Antibody variants against a response regulator receiver protein

This site on a Bacteroidota response regulator receiver protein posed a mixed chemical problem. One helix offered a largely nonpolar surface, while another carried lysines and an aspartate, so an antibody Fv had to cover greasy side chains without stranding nearby charges away from water. Everything said here about binding, structures and outcomes alike, came from computational prediction rather than measurement.

Target sequence: MIKSNPKIFIVDDELLLSEMLTDYLKDQYEGFQIQSFSTGEACLQSLGEQPDVVVLDYYLNSKERDAANGIDILKQIKKRKRALPVIMLSSQESYGTAAQTIMYGAVHYVIKGQDAFKEIFELIKANV

Starting Fv: VH: QITLKESGPTLVKPTQTLTLTCTFSGFSLDTSGVAMSWIRQPPGKALEWLASIIKFDMKIYNPSLKSRLTVTKDTSKNQVVLTMTNMDPVDTATYYCARLSLYDGLYWGQGTLVTVSS VL: DIQMTQSPSSLSTSVGDRVTITCRASQDINIFLAWYQQKPGKAPKLLIYDATNLKSGVASRFSGSGSGTDFTFTISSLQPEDVATYFCQQYLIPPWTFGQGTKLEIK

Folding the sequences together gives this model.
């Protein structure tokens, strides 16, 4: 881990998940600066704050499940900040979805589940 | 400088298996945002995407053709190989390999015409 | 699968005329649409990506517009070297699909 106080953006409209992930990550390392966004647009507006990594929900900003929202946000992040690592997070296991996110520049795809928080922590450590 | 070149047979008999090789240089498939794809075009018809291979050796296939397609890579030789089983005259097409990058677009090989005939 | 429908299938017009080609996606593809030019015997050439962005080195008479499901490709003043087949492609969700093409000819 290169920085002493890495800044982490969490983008997920599931408030409880964001709070649980935040608590988990801070328990692993108190130096994490964590900011949560319930919409992709809010995250994009805050990129000037220079996050070191983004954890981005695949189904985002939709009362209907719509893969286009998460992928659109991922593409916009990578076009503005090519070097910024993005870890995609999804409730559904799908090989095609995972491959799609890697093609749009995500560093990894994590399936929501029992081990997801640990996996996210390890990926954050590998990319900050 | 990115280069892509398709190689393989130009004539295949019905029921045979087609194997095409794409030899590439100037980029790595071990990079997020980069994919190598196989795309074909029957004479006078629309382009059809067949398969892609990306980072982590992940592979995506056109669902309508998935049972007939295999794509593999050999990073030591900078090659991607397409295998398509049970060829039929309707599979006559120009076959392209192409490299998609999120950052600098799509590069096409020159294409190779494969004719399926008795 | 996302179907891409182009209109018209062919077009014959004069040098200097404005050319408009449309492409409709069967579902919302946001801006994830490209326009290609293809001349006989050659690989396609990318002209426009992300619906509106002109690829570097492409003449400024080419333009694209639209988002969601309805997209338009325009040549502001047709030149003799623009005789080709033009087609759109969505690249949001595999399988990536192409329009059937519009054959452009000069009268």
């Amino acid at each position: 881990m290169i920085k002493s106080n890495p800044k982490i953006f969490i983008v997920d409209d599931e408030l409880l998940l964001s709070e649980m992930l935040t608590d988990y990550l801070k328990d692993q390392y108190e130096g994490f600066q964590i900011q949560s966004f319930s919409t992709g647009e809010a995250c994009l507006q805050s990129l000037g704050e220079q996050p070191d990594v983004v954890v981005l929900d695949y189904y985002l900003n939709s009362k209907e499940r719509d893969a286009a929202n998460g992928i659109d946000i991922l593409k916009q992040i990578k076009k503005r900040k090519r070097a910024l690592p993005v870890i995609m997070l999804s409730s559904q296991e799908s090989y095609g979805t995972a491959a799609q996110t890697i093609m749009y520049g995500a560093v990894h795809y994590v399936i929501k589940g029992q081990d997801a928080f640990k996996e996210i922590f390890e990926l954050i450590k590998a990319n900050v | 400088q990115i280069t892509l070149k398709e190689s393989g047979p130009t004539l295949v008999k019905p029921t045979q298996t087609l194997t095409l090789t794409c030899t590439f240089s100037g980029f790595s498939l071990d990079t997020s945002g980069v994919a190598m794809s196989w795309i074909r075009q029957p004479p006078g018809k629309a382009l059809e995407w067949l398969a892609s291979i990306i980072k982590f050796d992940m592979k995506i296939y056109n669902p309508s053709l998935k049972s007939r397609l295999t794509v593999t890579k050999d990073t030591s030789k900078n090659q991607v190989v397409l295998t398509m089983t049970n060829m039929d005259p309707v599979d006559t097409a120009t076959y392209y390999c192409a490299r998609l990058s999120l950052y600098d677009g799509l590069y096409w090989g020159q294409g190779t015409l494969v004719t399926v005939s008795s | 699968d996302i179907q891409m429908t182009q209109s018209p299938s062919s077009l014959s017009t004069s040098v200097g005329d404005r050319v408009t080609i449309t492409c409709r996606a069967s579902q919302d593809i946001n801006i994830f649409l490209a326009w290609y030019q293809q001349k006989p015997g050659k690989a396609p050439k990318l002209l426009i990506y992300d619906a509106t962005n002109l690829k570097s080195g492409v003449a400024s008479r080419f333009s694209g517009s639209g988002s969601g499901t309805d997209f338009t490709f325009t040549i502001s003043s047709l030149q003799p070297e623009d005789v080709a087949t033009y087609f759109c492609q969505q690249y949001l969700i595999p399988p990536w699909t192409f329009g059937q093409g519009t054959k452009l000819e000069i009268k």

Numbering is sequential along each chain and follows no antibody scheme. Each round mutated the running best, and its mutations were carried forward only if the variant scored above it.

1. Heavy-chain M58G scored below the starting design. The methionine, in CDR-H2, had rested against target Tyr95, Ala98 and Ala99, whereas the glycine variant could not be placed reliably. Losing nonpolar cover or loosening the loop may have been responsible.

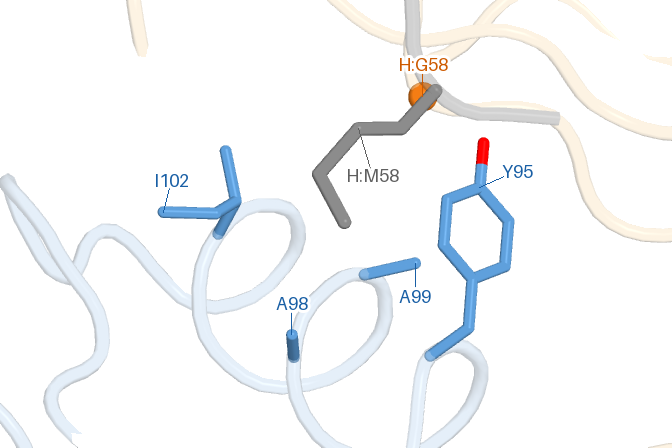
Heavy-chain M58G overlaid on the earlier pose, with the old side chain gray, the new residue orange, and target Tyr95, Ala98, Ala99 and Ile102 blue. Only one of the repeated predictions is pictured each time, with dashes for its possible hydrogen bonds; the discussion ignores those that don't recur across predictions.

2. Light-chain Y91D, in CDR-L3, scored above the starting design and became the running best. Aspartate kept the backbone hydrogen bond to target Tyr104 and added a backbone hydrogen bond and a salt bridge to target Lys75. Heavy-chain Leu102 also gained a backbone bond to target Lys79. A carboxylate suits a lysine neighbor, but the benefit may have come simply from removing a bulky ring.

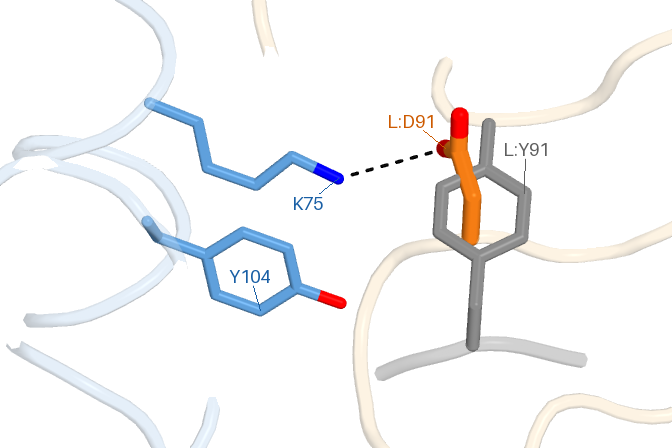
Light-chain Y91D with target Lys75 and Tyr104.

3. With heavy-chain K59M, the design scored below the running best. This CDR-H2 lysine had made a backbone hydrogen bond to target Tyr95, and the variant's binding geometry was uncertain. Methionine offers the same backbone, so that contact did not explain the drop.

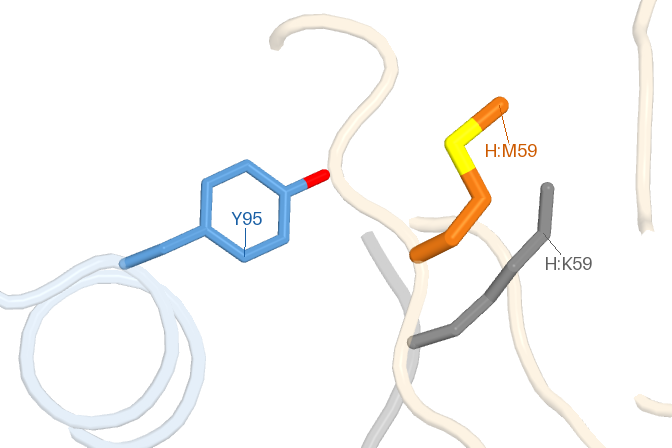
Heavy-chain K59M with target Tyr95.

4. Light-chain F32W scored above the running best and was kept. In CDR-L1, phenylalanine had touched target Asp72 and Lys75. Tryptophan hydrogen-bonded to that aspartate and lay along target Lys75, Gln76 and Lys79. Indole probably suited this helix because it combines an NH donor with a broad face for the lysines' carbon chains.

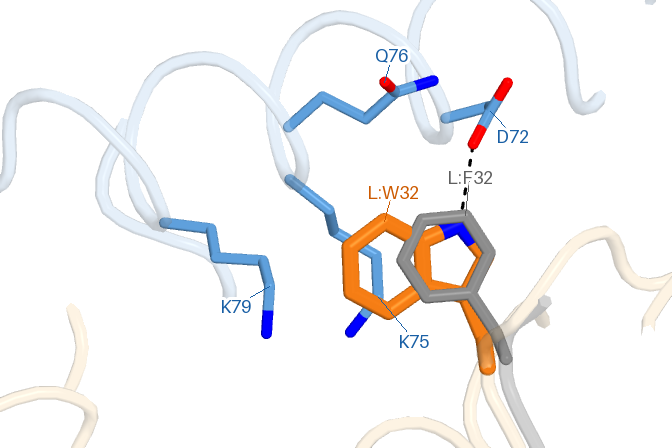
Light-chain F32W with target Asp72, Lys75, Gln76 and Lys79.

5. Together, heavy-chain S32G and K59N scored about level with the running best. In CDR-H1, glycine gave up the serine's contact with target Gly105 and its hydrogen bond to the backbone of target Ala106. Asparagine preserved the backbone bond to target Tyr95. New contacts from heavy-chain Lys55 and Met58 to target Ile102 may have offset the losses.

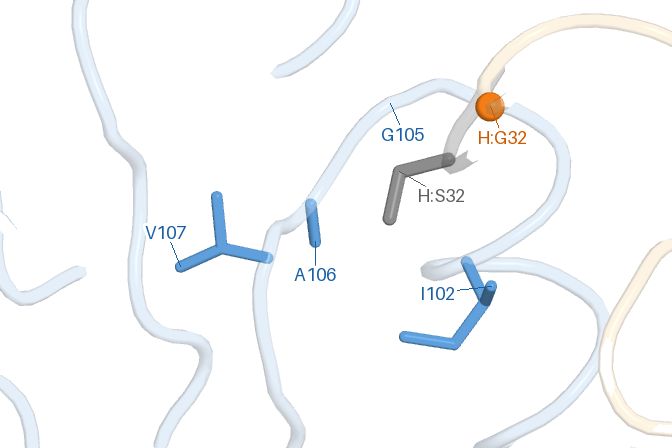
Heavy-chain S32G with target Ile102, Gly105, Ala106 and Val107.

6. Pairing heavy-chain M58V with Y103H made little difference. Of the methionine's partners, the shorter valine reached only target Ala99. In CDR-H3, histidine stayed against target Arg82, as tyrosine had, and added a hydrogen bond to it. The mutations could have cancelled out or each been neutral.

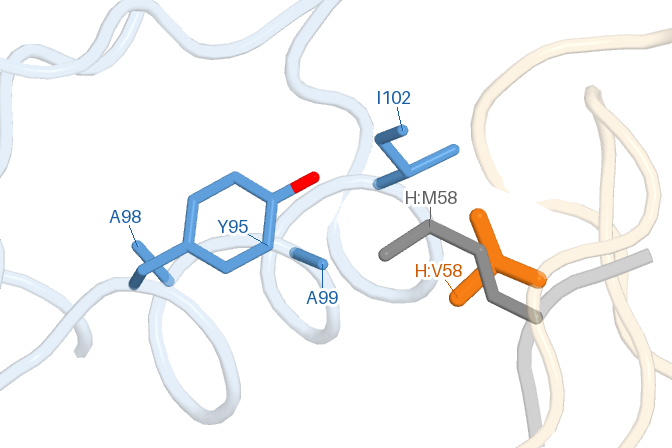
Heavy-chain M58V with target Tyr95, Ala98, Ala99 and Ile102.

7. The light-chain P94T variant scored above the running best and replaced it. Proline in CDR-L3 had leaned on target Gln100, and threonine retained that contact while adding a backbone hydrogen bond. Unlike proline, threonine has a backbone NH and more freedom to orient it, which plausibly helped. The gain came despite loss of the salt bridge between light-chain Asp91 and target Lys75.

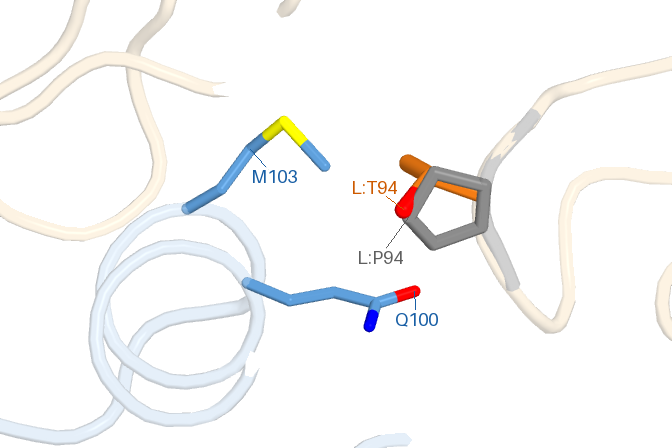
Light-chain P94T with target Gln100 and Met103.

8. Heavy-chain S52E, in CDR-H2, scored on a par with the running best. Serine had only grazed target Met103, while glutamate settled against it. However, heavy-chain Ser32 and Gly33 lost their hydrogen bonds to the target backbone, perhaps cancelling any benefit.

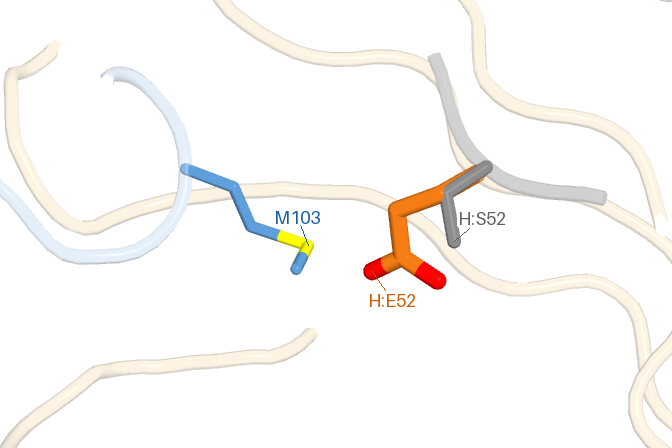
Heavy-chain S52E with target Met103.

9. Heavy-chain F56V combined with light-chain W96F scored below the running best. In CDR-H2, valine lost the phenylalanine's hold on target Ile102 and His108. In CDR-L3, the new phenylalanine touched target Met103 and Tyr104 but lacked tryptophan's hydrogen bond to the latter. The CDR-H1 hydrogen bonds also disappeared. Shorter reach or the missing indole NH could have mattered, but neither mutation was tested alone.

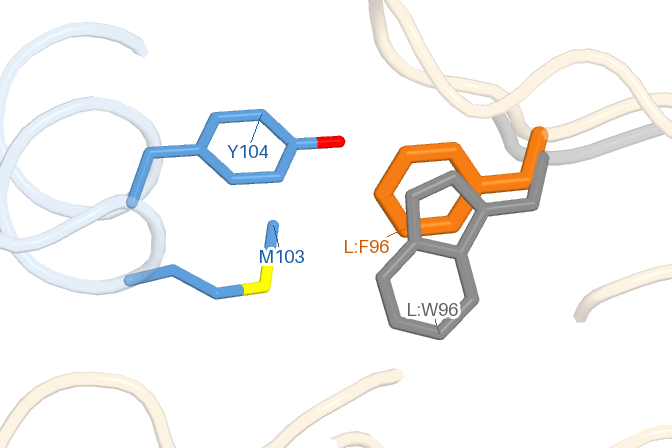
Light-chain W96F with target Met103 and Tyr104.

10. Heavy-chain K59M, made on the current running best, scored about the same as its parent. Methionine maintained the lysine's backbone bond to target Tyr95, though CDR-H1 contacts were lost. The drop in round 3 therefore seemed to reflect that background or an uncertain prediction, more than a need for lysine.

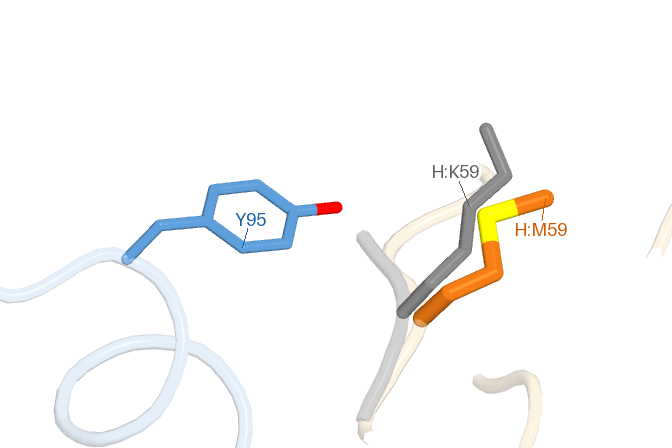
Heavy-chain K59M beside target Tyr95.

11. Heavy-chain V34F left the standing essentially unchanged. This CDR-H1 valine had only brushed target Met103, and phenylalanine found no consistent partner, suggesting that the extra bulk pointed away from the interface. The neighboring CDR-H1 hydrogen bonds were again lost without evident cost.

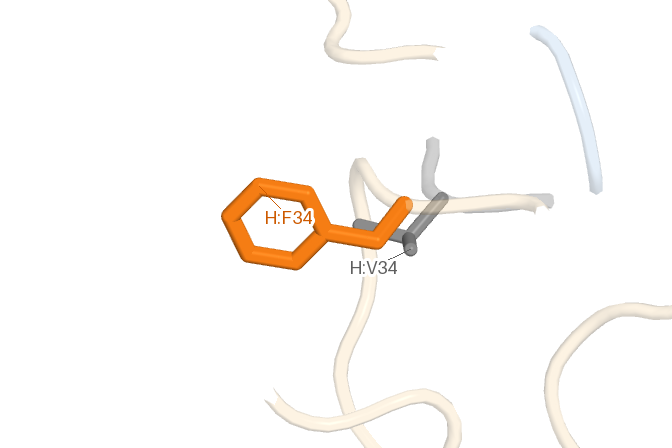
Heavy-chain V34F, with no target residue near enough to draw.

12. Heavy-chain I54V and L100Y jointly scored above the running best, and both were carried forward. In CDR-H2, valine covered target Ala99, Ile102 and Met103, as isoleucine had. In CDR-H3, tyrosine extended the leucine's contact with target Met103 to Tyr104, while heavy-chain Leu102 gained contacts with target Lys75 and Lys79. Broader aromatic coverage was a plausible cause, although the two mutations were never separated.

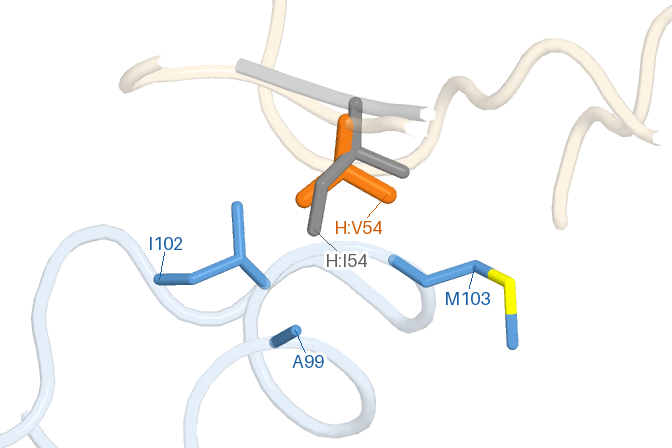
Heavy-chain I54V with target Ala99, Ile102 and Met103.

13. Heavy-chain M58I roughly tied with the running best. Isoleucine retained target Ala99 but exchanged target Tyr95 and Ala98 for Tyr109. Alongside the glycine and valine variants, this suggested that the position needed some nonpolar bulk but accepted several shapes.

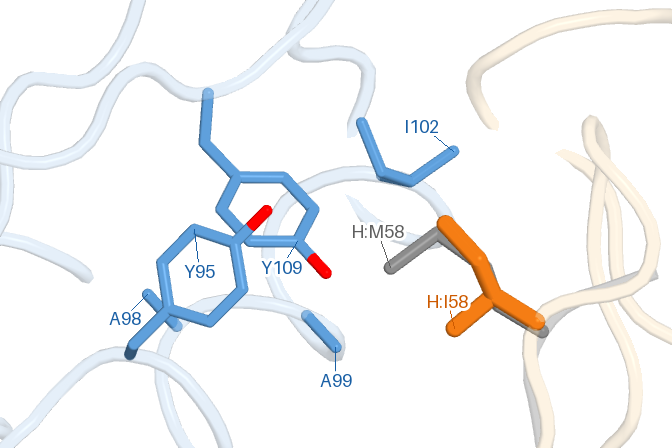
Heavy-chain M58I with target Tyr95, Ala98, Ala99, Ile102 and Tyr109.

14. Heavy-chain Y103W scored neither clearly above nor below the running best. Both residues hydrogen-bonded to the backbone of target Lys78 and lay against target Lys78 and Arg82, but tryptophan lost contact with target Lys79. The larger ring apparently offered nothing extra to this basic patch.

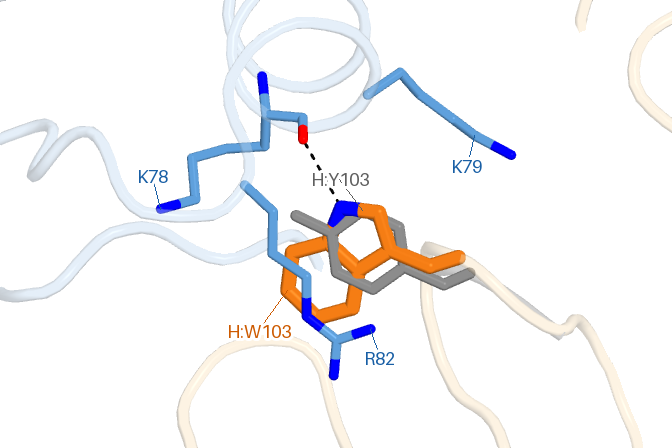
Heavy-chain Y103W with target Lys78, Lys79 and Arg82.

15. After heavy-chain D30S, the design scored much as before. Neither aspartate nor serine at this CDR-H1 position engaged the target consistently, which probably explained why removing the charge mattered little.

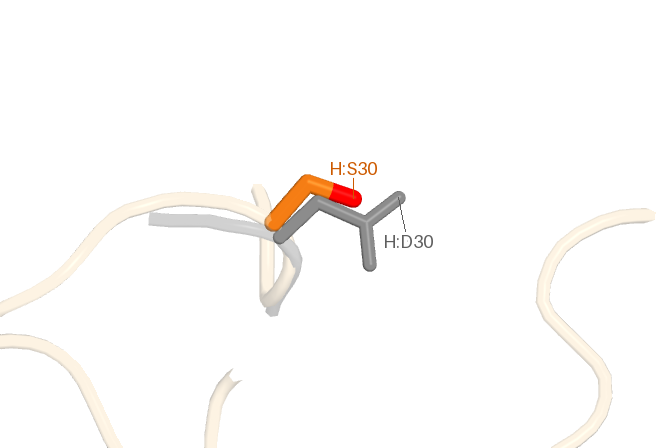
Heavy-chain D30S, with no target residue near enough to draw.

16. Light-chain D91G scored about level with the running best. Glycine kept the backbone bonds to target Lys75 and Tyr104 but lost the salt bridge to that lysine, which had re-formed in the running best. Heavy-chain Leu102 also withdrew from target Lys75 and Lys79. The charge thus looked dispensable, and round 2 may have owed more to removing tyrosine.

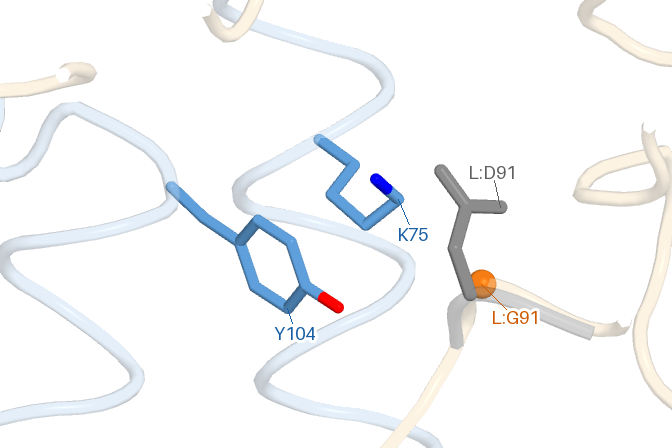
Light-chain D91G with target Lys75 and Tyr104.

The overall best was the design from round 12, carrying heavy-chain I54V and L100Y with light-chain F32W, Y91D and P94T. It scored far above the start, and its interface was predicted with confidence.

Final Fv: VH: QITLKESGPTLVKPTQTLTLTCTFSGFSLDTSGVAMSWIRQPPGKALEWLASIVKFDMKIYNPSLKSRLTVTKDTSKNQVVLTMTNMDPVDTATYYCARYSLYDGLYWGQGTLVTVSS VL: DIQMTQSPSSLSTSVGDRVTITCRASQDINIWLAWYQQKPGKAPKLLIYDATNLKSGVASRFSGSGSGTDFTFTISSLQPEDVATYFCQQDLITPWTFGQGTKLEIK

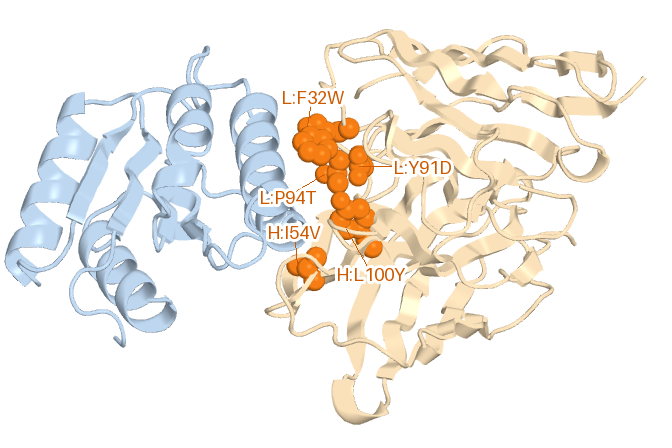
The final complex, with the target pale blue, the binder pale orange and side chains that differ from the start as orange spheres.

Against this target, the predictions favored nonpolar cover over the helix from Tyr95 to Tyr104. Aliphatic side chains at heavy-chain positions 54, 58 and 60 supplied it, together with the rings of heavy-chain Phe56 and Tyr100 and light-chain Trp96. On the charged helix, they favored light-chain Trp32, which combined a broad ring with a hydrogen bond to target Asp72. Heavy-chain Leu102 and Tyr103 lay along the basic side chains there, and light-chain Asp50 paired with target Lys79. In CDR-L3, the preference was for backbone hydrogen bonding, with a small residue at light-chain position 91 and threonine over proline at 94.

The predictions argued against glycine at heavy-chain position 58 and against shrinking heavy-chain Phe56 and light-chain Trp96 together. Extra bulk at heavy-chain positions 34, 52 and 103 brought no predicted advantage.